# Tuning a nanobody against a DUF86 protein

The target is a DUF86 domain-containing protein from Bacillota.

Target sequence: MVEKYLEVIQNIFPLLSTIEEGFYHVKKQLSELRYEEAFILLQDIMIGIASVESAIESMKSELPESDIAIFAEILKRTMSNIVSSYEQKREINLEKQVGEDILPVFKMWKQELEKTLKPYIIS

Starting nanobody, numbered sequentially along the chain: QVQLQESGGGLVQPGGSLRLSCAASGFTDSIKNYRWYRQAPGEEREFVAFILVETGITNYADSVKGRFTISRDNGKNTLYLQMNSLKPEDTAVYFCVARDSDDDFSWGQGTQVTVSS

Predicted starting complex, target first:
């Protein structure tokens, strides 16, 4: 069972780091008023987050209790809010939303995932 | 260590309201987040509501969204759960839970909420 998921788990950690770097790039693009480019990158980030969620869902019944699901729900809500802000032409708010609403929750989700999954790759 | 004590439970009719309190003591500066759980007789514990200390961001179970509100008093280490439009399905023991910076969970003793006509 653990060996069944080892490759999936090993792929999750680099993807989480790539997503985090992506958020910092989005913040930089937003600070430079490059809203369309930033939103394209946010969409790629959303695809990456969904990939991690799908991988976790496939092994969910075998994982110990954690806050992964709680942080994932919050993260999805904050991502939905920023999409809504973009569609409503509220681009001035986007950098603050990434920095204050999304990125802190993503980091908590990433940390929770790494803490929960790391024991399965050590042995 | 963190110690948690719930209060405010009781008997209420359907459609009524209750406000639960949770007093936190001990190393409360280390608490990262709070949540409420509940457990009905013969059932597993169920997530109800969550709050991050640093940001105030909240999250709720679908079964309580729009009816329950989690909040806290920053200066007194007191957590609240405002429960409105109560239903018989809300009958349970309600637990306050804290997670600290060492990722340890602390649980209160629970307070009984009974919604009955």
């Amino acid at each position: 069972m653990v060996e069944k998921y080892l490759e999936v788990i090993q792929n999750i950690f680099p993807l989480l780091s790539t997503i985090e770097e992506g958020f910092y790039h989005v913040k930089k693009q937003l600070s430079e008023l490059r809203y369309e480019e930033a939103f394209i990158l946010l969409q790629d980030i959303m695809i990456g987050i969904a990939s991690v969620e799908s991988a976790i869902e496939s092994m969910k019944s075998e994982l110990p209790e954690s806050d992964i699901a709680i942080f994932a729900e919050i993260l999805k809500r904050t991502m939905s809010n920023i999409v809504s802000s973009y569609e409503q032409k509220r681009e001035i708010n986007l950098e603050k939303q990434v920095g204050e609403d999304i990125l802190p929750v993503f980091k908590m989700w990433k940390q929770e995932l790494e803490k929960t999954l790391k024991p399965y790759i050590i042995s | 260590q963190v110690q948690l004590q719930e209060s405010g439970g009781g008997l209420v009719q359907p459609g009524g309201s209750l406000r639960l309190s949770c007093a936190a003591s001990g190393f409360t500066d280390s608490i990262k987040n709070y949540r409420w759980y509940r457990q009905a007789p013969g059932e597993e514990r169920e997530f109800v509501a969550f709050i991050l200390v640093e940001t105030g961001i909240t999250n709720y179970a679908d079964s309580v969204k729009g009816r329950f509100t989690i909040s806290r008093d920053n200066g007194k280490n007191t957590l609240y759960l405002q429960m409105n439009s109560l239903k018989p399905e809300d009958t349970a023991v309600y637990f306050c839970v804290a997670r600290d910076s060492d990722d340890d969970f602390s649980w209160g003793q629970g307070t009984q909420v009974t919604v009955s006509s």

All structures and effects described here come from computational prediction, not measurement, and real binding may differ.

## 1. R35->N + F50->R + R99->Y

With R35->N + F50->R + R99->Y in the nanobody, predicted binding is much weaker than at the start. Originally, R35 in the CDR1 loop forms a salt bridge with target D67, R99 in CDR3 pairs with target D67 and E112, and F50 in CDR2 rests against target I70, F71 and I74. The mutant removes both arginines and puts a charge beside a hydrophobic patch. It cannot be placed reliably on the target, so its contacts are unknown.

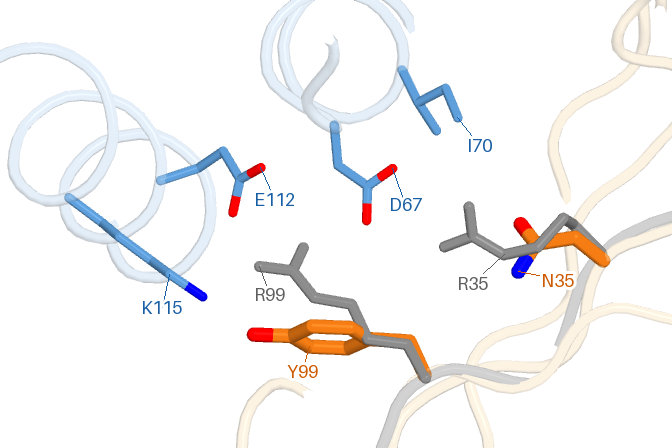
R99->Y and R35->N are overlaid on the earlier pose near target D67, I70, E112 and K115, with old side chains gray, new ones orange and target residues blue. The close-ups each come from a single predicted structure, whose polar contacts are dashed; the description keeps to bonds found in a majority of the models.

## 2. R99->Y

Made alone in the starting design, R99->Y is predicted to be harmful. No dependable binding geometry emerges, but a neutral tyrosine cannot replace the salt bridges to target D67 and E112. That attraction seems to outweigh any repulsion between the arginine and nearby target K115.

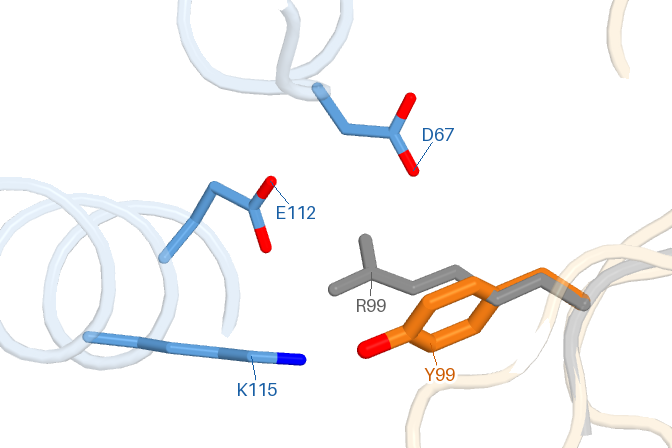
R99->Y is overlaid on the earlier pose beside target D67, E112 and K115.

## 3. R35->S

R35->S reduces predicted binding relative to the start. Serine is short and uncharged, so it cannot keep the salt bridge to target D67, and the binder's placement becomes uncertain. Binder R99 apparently does not suffice at this acidic site.

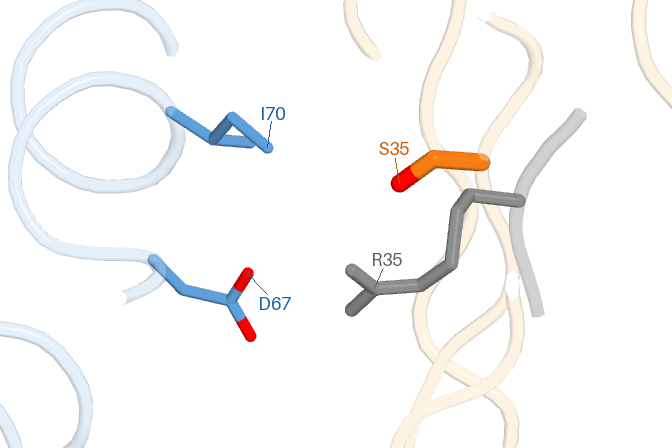
R35->S is shown with target D67 and I70.

## 4. F50->N + R99->Y

The predicted effect of F50->N + R99->Y on the starting design is strongly negative, and the contacts are unresolved. The drop exceeds that from R99->Y alone, suggesting that binder F50 matters too. A small polar amide is probably a poor substitute for a ring covering target I70, F71 and I74.

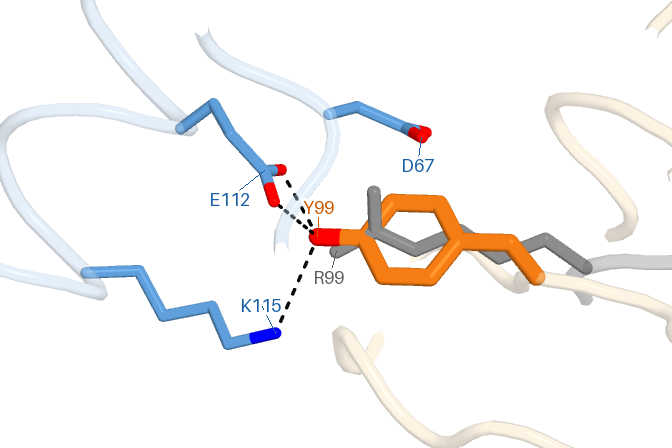
R99->Y appears beside target D67, E112 and K115.

## 5. L52->G

Predicted binding is weaker after L52->G, so the starting design remains the best so far. This CDR2 leucine lies against target M108, and without it no clear binding mode is found. Glycine offers no side chain for packing and may also loosen the loop.

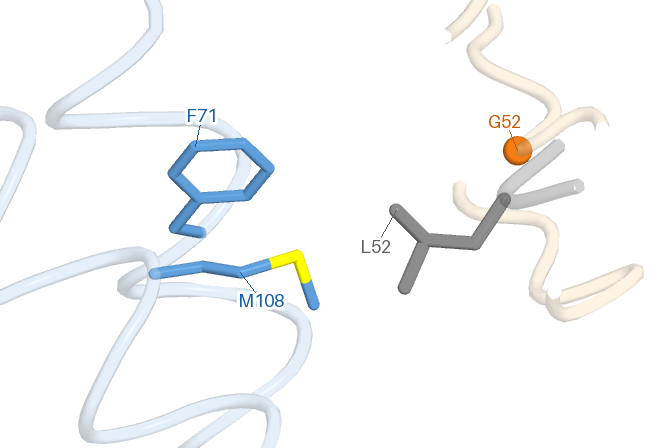
L52->G is shown near target F71 and M108.

## 6. F50->M + N59->Y + D103->Q

Together, F50->M + N59->Y + D103->Q are predicted to be harmful. In the starting design, N59 in CDR2 touches target I74 and hydrogen-bonds to target R77, while D103 in CDR3 forms a salt bridge with target K115. Lost charge, added bulk or the missing F50 ring could each be responsible, and the modelled complex is too uncertain to distinguish them.

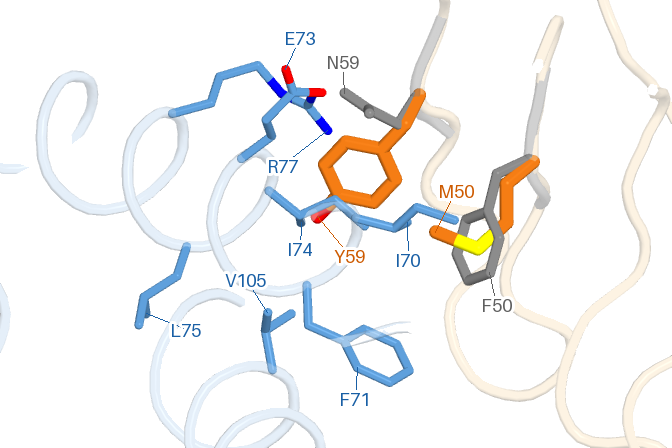
N59->Y and F50->M are overlaid on the earlier pose among target residues including I70, F71, I74 and R77.

## 7. L52->I + I57->N + T58->Y

With L52->I + I57->N + T58->Y, all in CDR2, predicted binding is greatly improved, and this becomes the best design so far. Binder I52 keeps the contact with target M108 and also reaches target F71 and I74. Binder N57 lies against target I74 as the isoleucine did, and Y58 retains the hydrogen bond to target R77, which uses the binder's backbone. The unchanged binder T55 now meets target P104.

Isoleucine branches closer to the backbone than leucine and may fit this hydrophobic surface more snugly. The substitutions arrive together, however, so none can take sole credit.

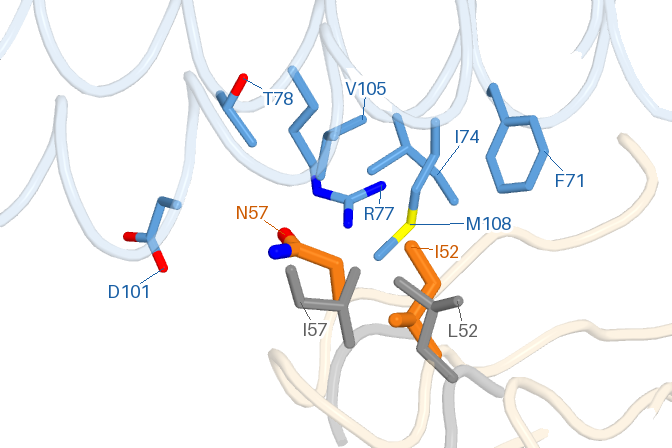
I57->N and L52->I are shown among target residues including F71, I74, D101 and M108.

## 8. R35->F + Y58->M + R99->K

Against mutant 7, R35->F + Y58->M + R99->K gives much weaker predicted binding. The new contacts cannot be assigned, but phenylalanine has no charge to pair with target D67, and lysine may not span target D67 and E112 as arginine does. Methionine could in principle keep the backbone bond to target R77.

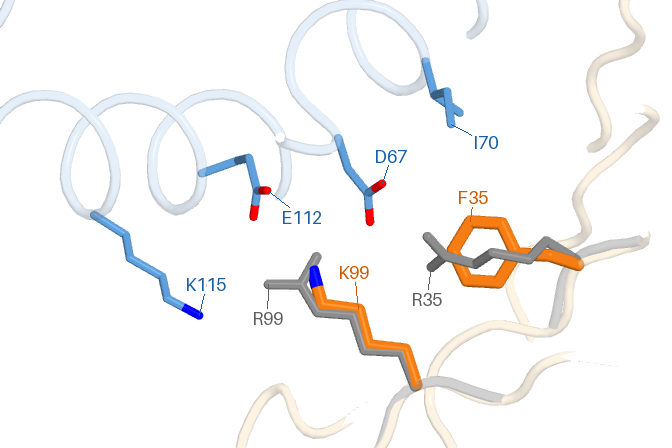
R99->K and R35->F are overlaid on the earlier pose near target D67, I70, E112 and K115.

## 9. F50->P + Y58->F

F50->P + Y58->F is predicted to be very harmful to mutant 7, leaving no trustworthy arrangement of the complex. Position 58 loses only a hydroxyl that its backbone bond to target R77 does not use. Proline is the likelier cause, since it removes the ring against target I70, F71 and I74 and may distort the binder's strand.

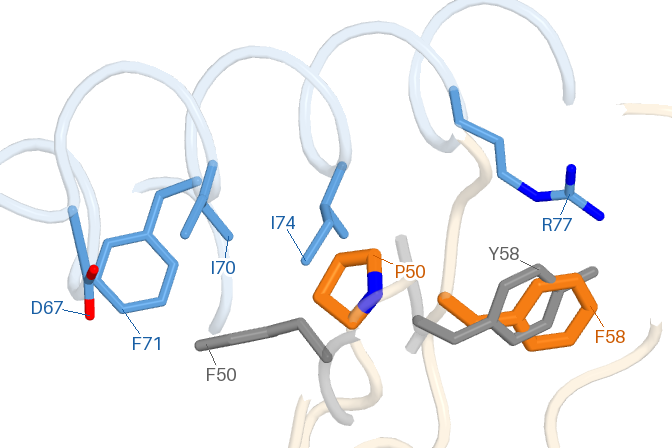
F50->P and Y58->F appear with target D67, I70, F71, I74 and R77.

## 10. R99->K

R99->K alone sharply reduces predicted binding compared with mutant 7. Although the positive charge remains, the binder no longer settles into a clear position. Arginine's longer reach and broad guanidinium group are probably needed to engage target D67 and E112 together.

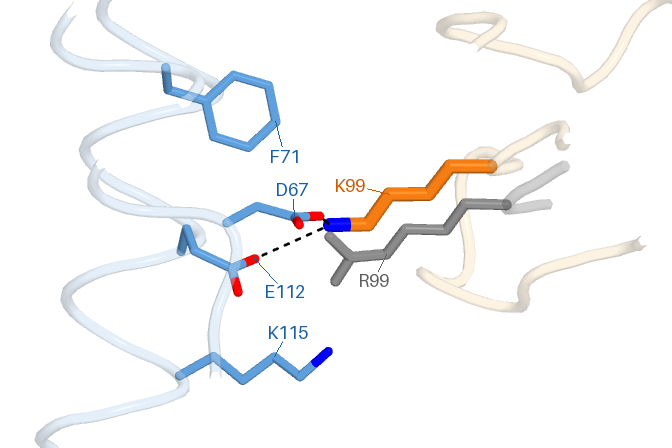
R99->K is shown with target D67, F71, E112 and K115.

## 11. D29->F

Adding D29->F to mutant 7 is predicted to be helpful, and the result becomes the best design so far. Neither aspartate nor phenylalanine at this CDR1 position touches the target consistently, so the contacts do not explain the gain.

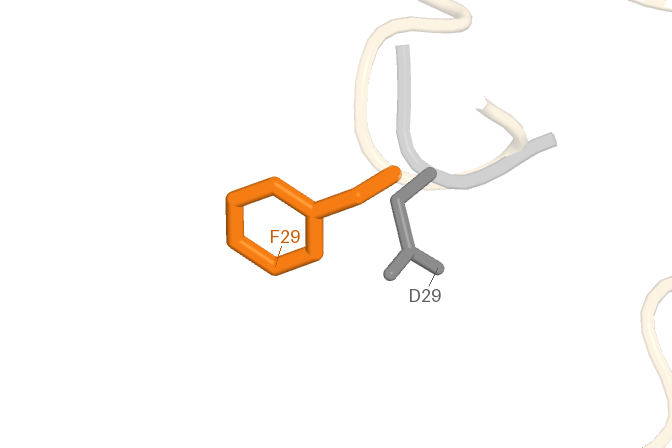
D29->F is shown with no target residue close enough to draw.

## 12. I52->N + N57->I

Relative to mutant 11, the predicted effect of I52->N + N57->I is strongly negative. Beforehand, binder I52 nestles against target F71, I74 and M108, while binder N57 touches target I74 and, in that design, hydrogen-bonds to target D101. The swap yields no reliable complex. It plausibly mismatches both sites, setting an amide against hydrophobic side chains and removing a hydrogen-bond donor beside an acid.

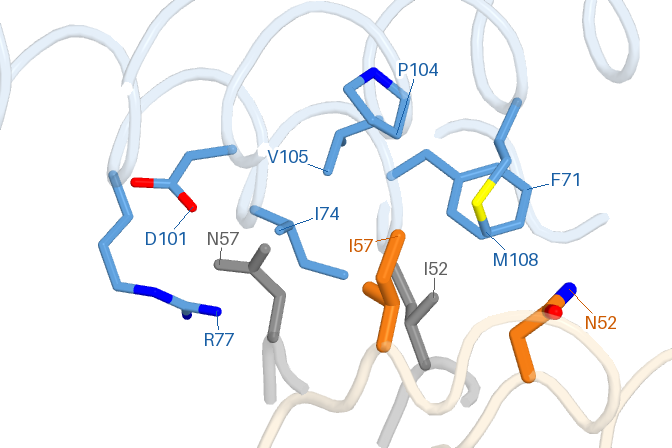
N57->I and I52->N appear among target residues including F71, I74, D101 and M108.

## 13. D103->I

Predicted binding is far weaker when mutant 11 receives D103->I. Isoleucine cannot maintain the salt bridge to target K115, and the binder's position becomes unclear. This single substitution suggests that the charge pair is an important anchor.

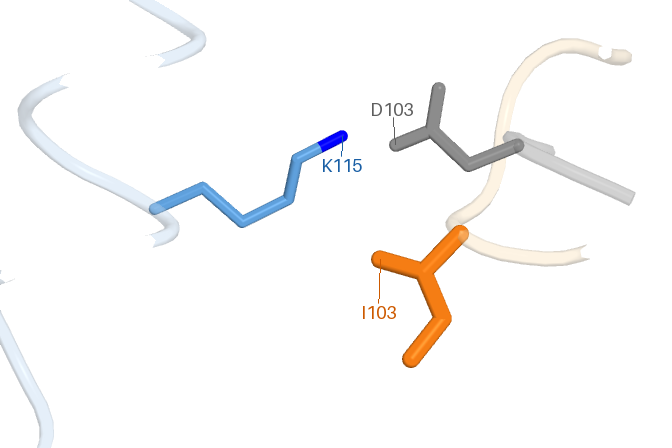
D103->I is shown beside target K115.

## 14. E54->R + N57->I + D103->G

E54->R + N57->I + D103->G greatly reduces predicted binding from that of mutant 11. The substitutions reverse the charge of a CDR2 residue touching target M108 and remove the side chains that bond to target D101 and K115. The new contacts are uncertain, though mutant 13 suggests that losing binder D103 could explain much of the drop.

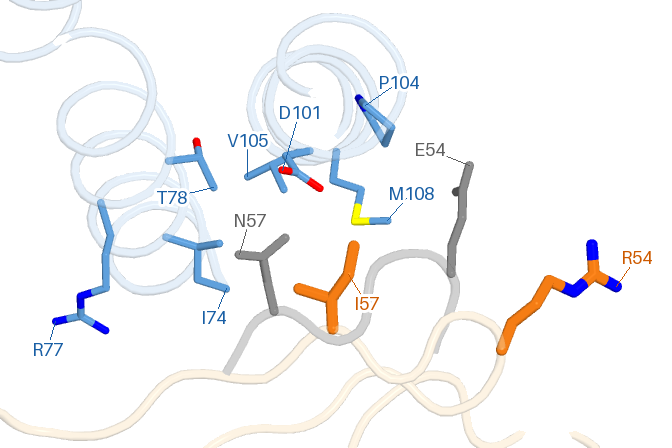
N57->I and E54->R are shown near target residues including I74, D101, P104 and M108.

## 15. Y58->T + N59->V

With Y58->T + N59->V, predicted binding is stronger than for mutant 11, making this the best design so far. In mutant 11, binder N59 hydrogen-bonds to target E73 and touches target I74. Valine gives up that bond and sits against target I70, E73 and I74. The restored T58 keeps the backbone bond to target R77 but lacks tyrosine's packing against it.

Elsewhere, binder D103 gains packing against target K115, while binder T55 loses contact with target P104 and binder N57 loses its bond to target D101. Valine's broader packing may outweigh the losses, but neither substitution is tested alone.

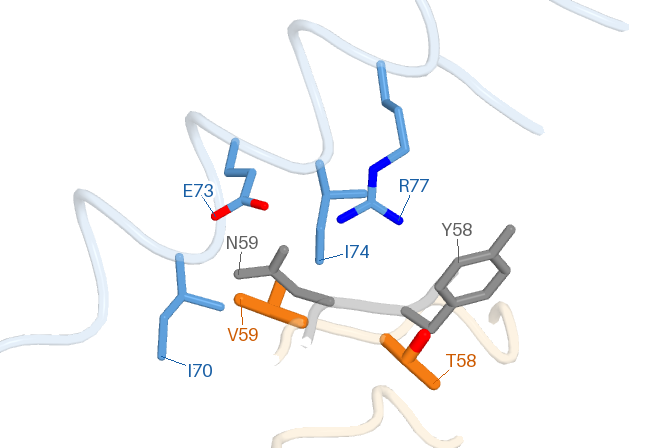
N59->V and Y58->T appear with target I70, E73, I74 and R77.

## 16. N33->G + R35->N

In mutant 15, the CDR1 pair N33->G + R35->N is predicted to be very harmful. Binder N33 only grazes target D67 and F71, whereas R35 forms a salt bridge with that aspartate. No firm placement results. Losing the arginine is a likely cause, as in mutant 3, and glycine's flexibility may add to the cost.

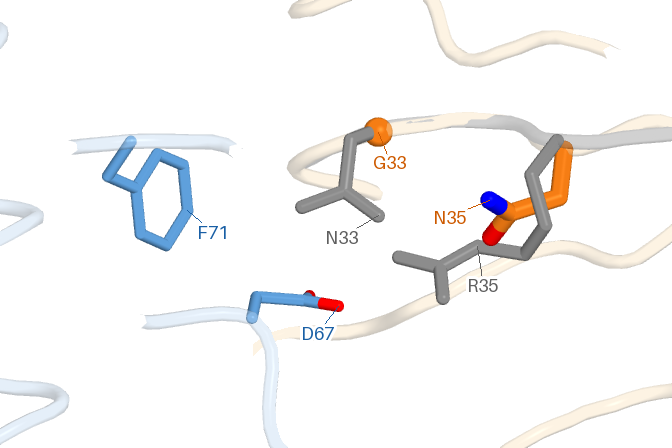
R35->N and N33->G are overlaid on the earlier pose near target D67 and F71.

## 17. R99->H

R99->H has a large negative predicted effect on mutant 15 and leaves the interface unresolved. Histidine is shorter than arginine and mostly neutral at physiological pH. Like tyrosine and lysine, it seems unable to reproduce the pairing with target D67 and E112.

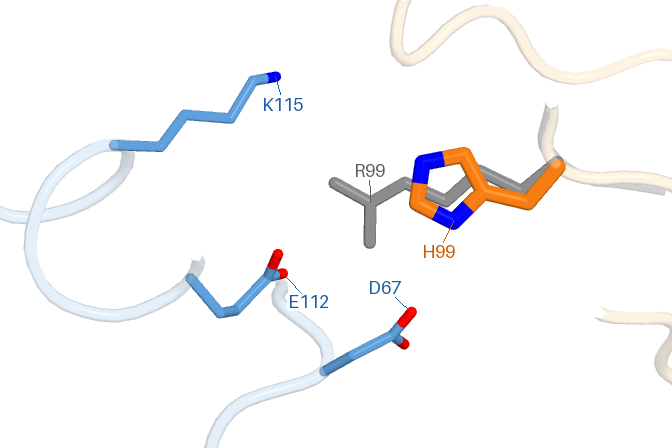
R99->H is overlaid on the earlier pose beside target D67, E112 and K115.

## What the predictions favor

The best design overall is mutant 15, which carries D29->F + L52->I + I57->N + N59->V and has much stronger predicted binding than the start.

Final sequence: QVQLQESGGGLVQPGGSLRLSCAASGFTFSIKNYRWYRQAPGEEREFVAFIIVETGNTVYADSVKGRFTISRDNGKNTLYLQMNSLKPEDTAVYFCVARDSDDDFSWGQGTQVTVSS

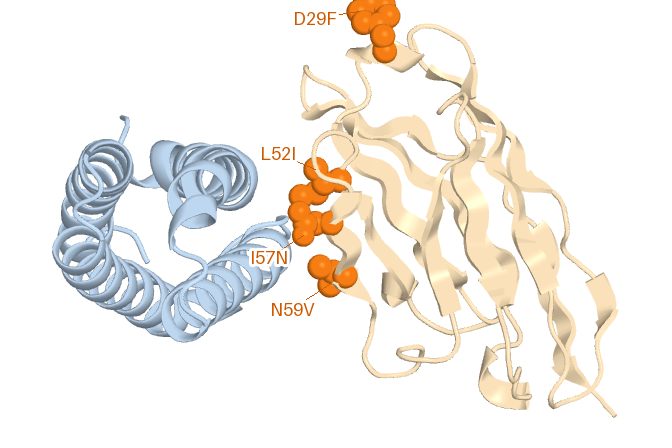
The final complex is shown with the target pale blue, the binder pale orange and side chains that differ from the start as orange spheres.

The confidently modelled final interface combines charge pairs with hydrophobic packing, mostly on the target's helices. The predictions favor arginine at binder position 35 for target D67, arginine at 99 for target D67 and E112, and aspartate at 103 for target K115. The binder's framework R45 also pairs with target E65, and its F47 touches target I70, though neither is varied.

For the target patch of I70, F71, I74 and M108, the favored binder has an aromatic F50 and branched hydrophobic I52 and V59, with N57 alongside, although those last three are introduced only in combinations. Binder position 58 bonds to target R77 through its backbone with either threonine or tyrosine. Binder F29 is favored without an evident structural reason.

The predictions argue against neutralizing the binder's charged anchors, replacing R99 even with lysine, or trading the hydrophobic side chains at 50 and 52 for polar residues, glycine or proline.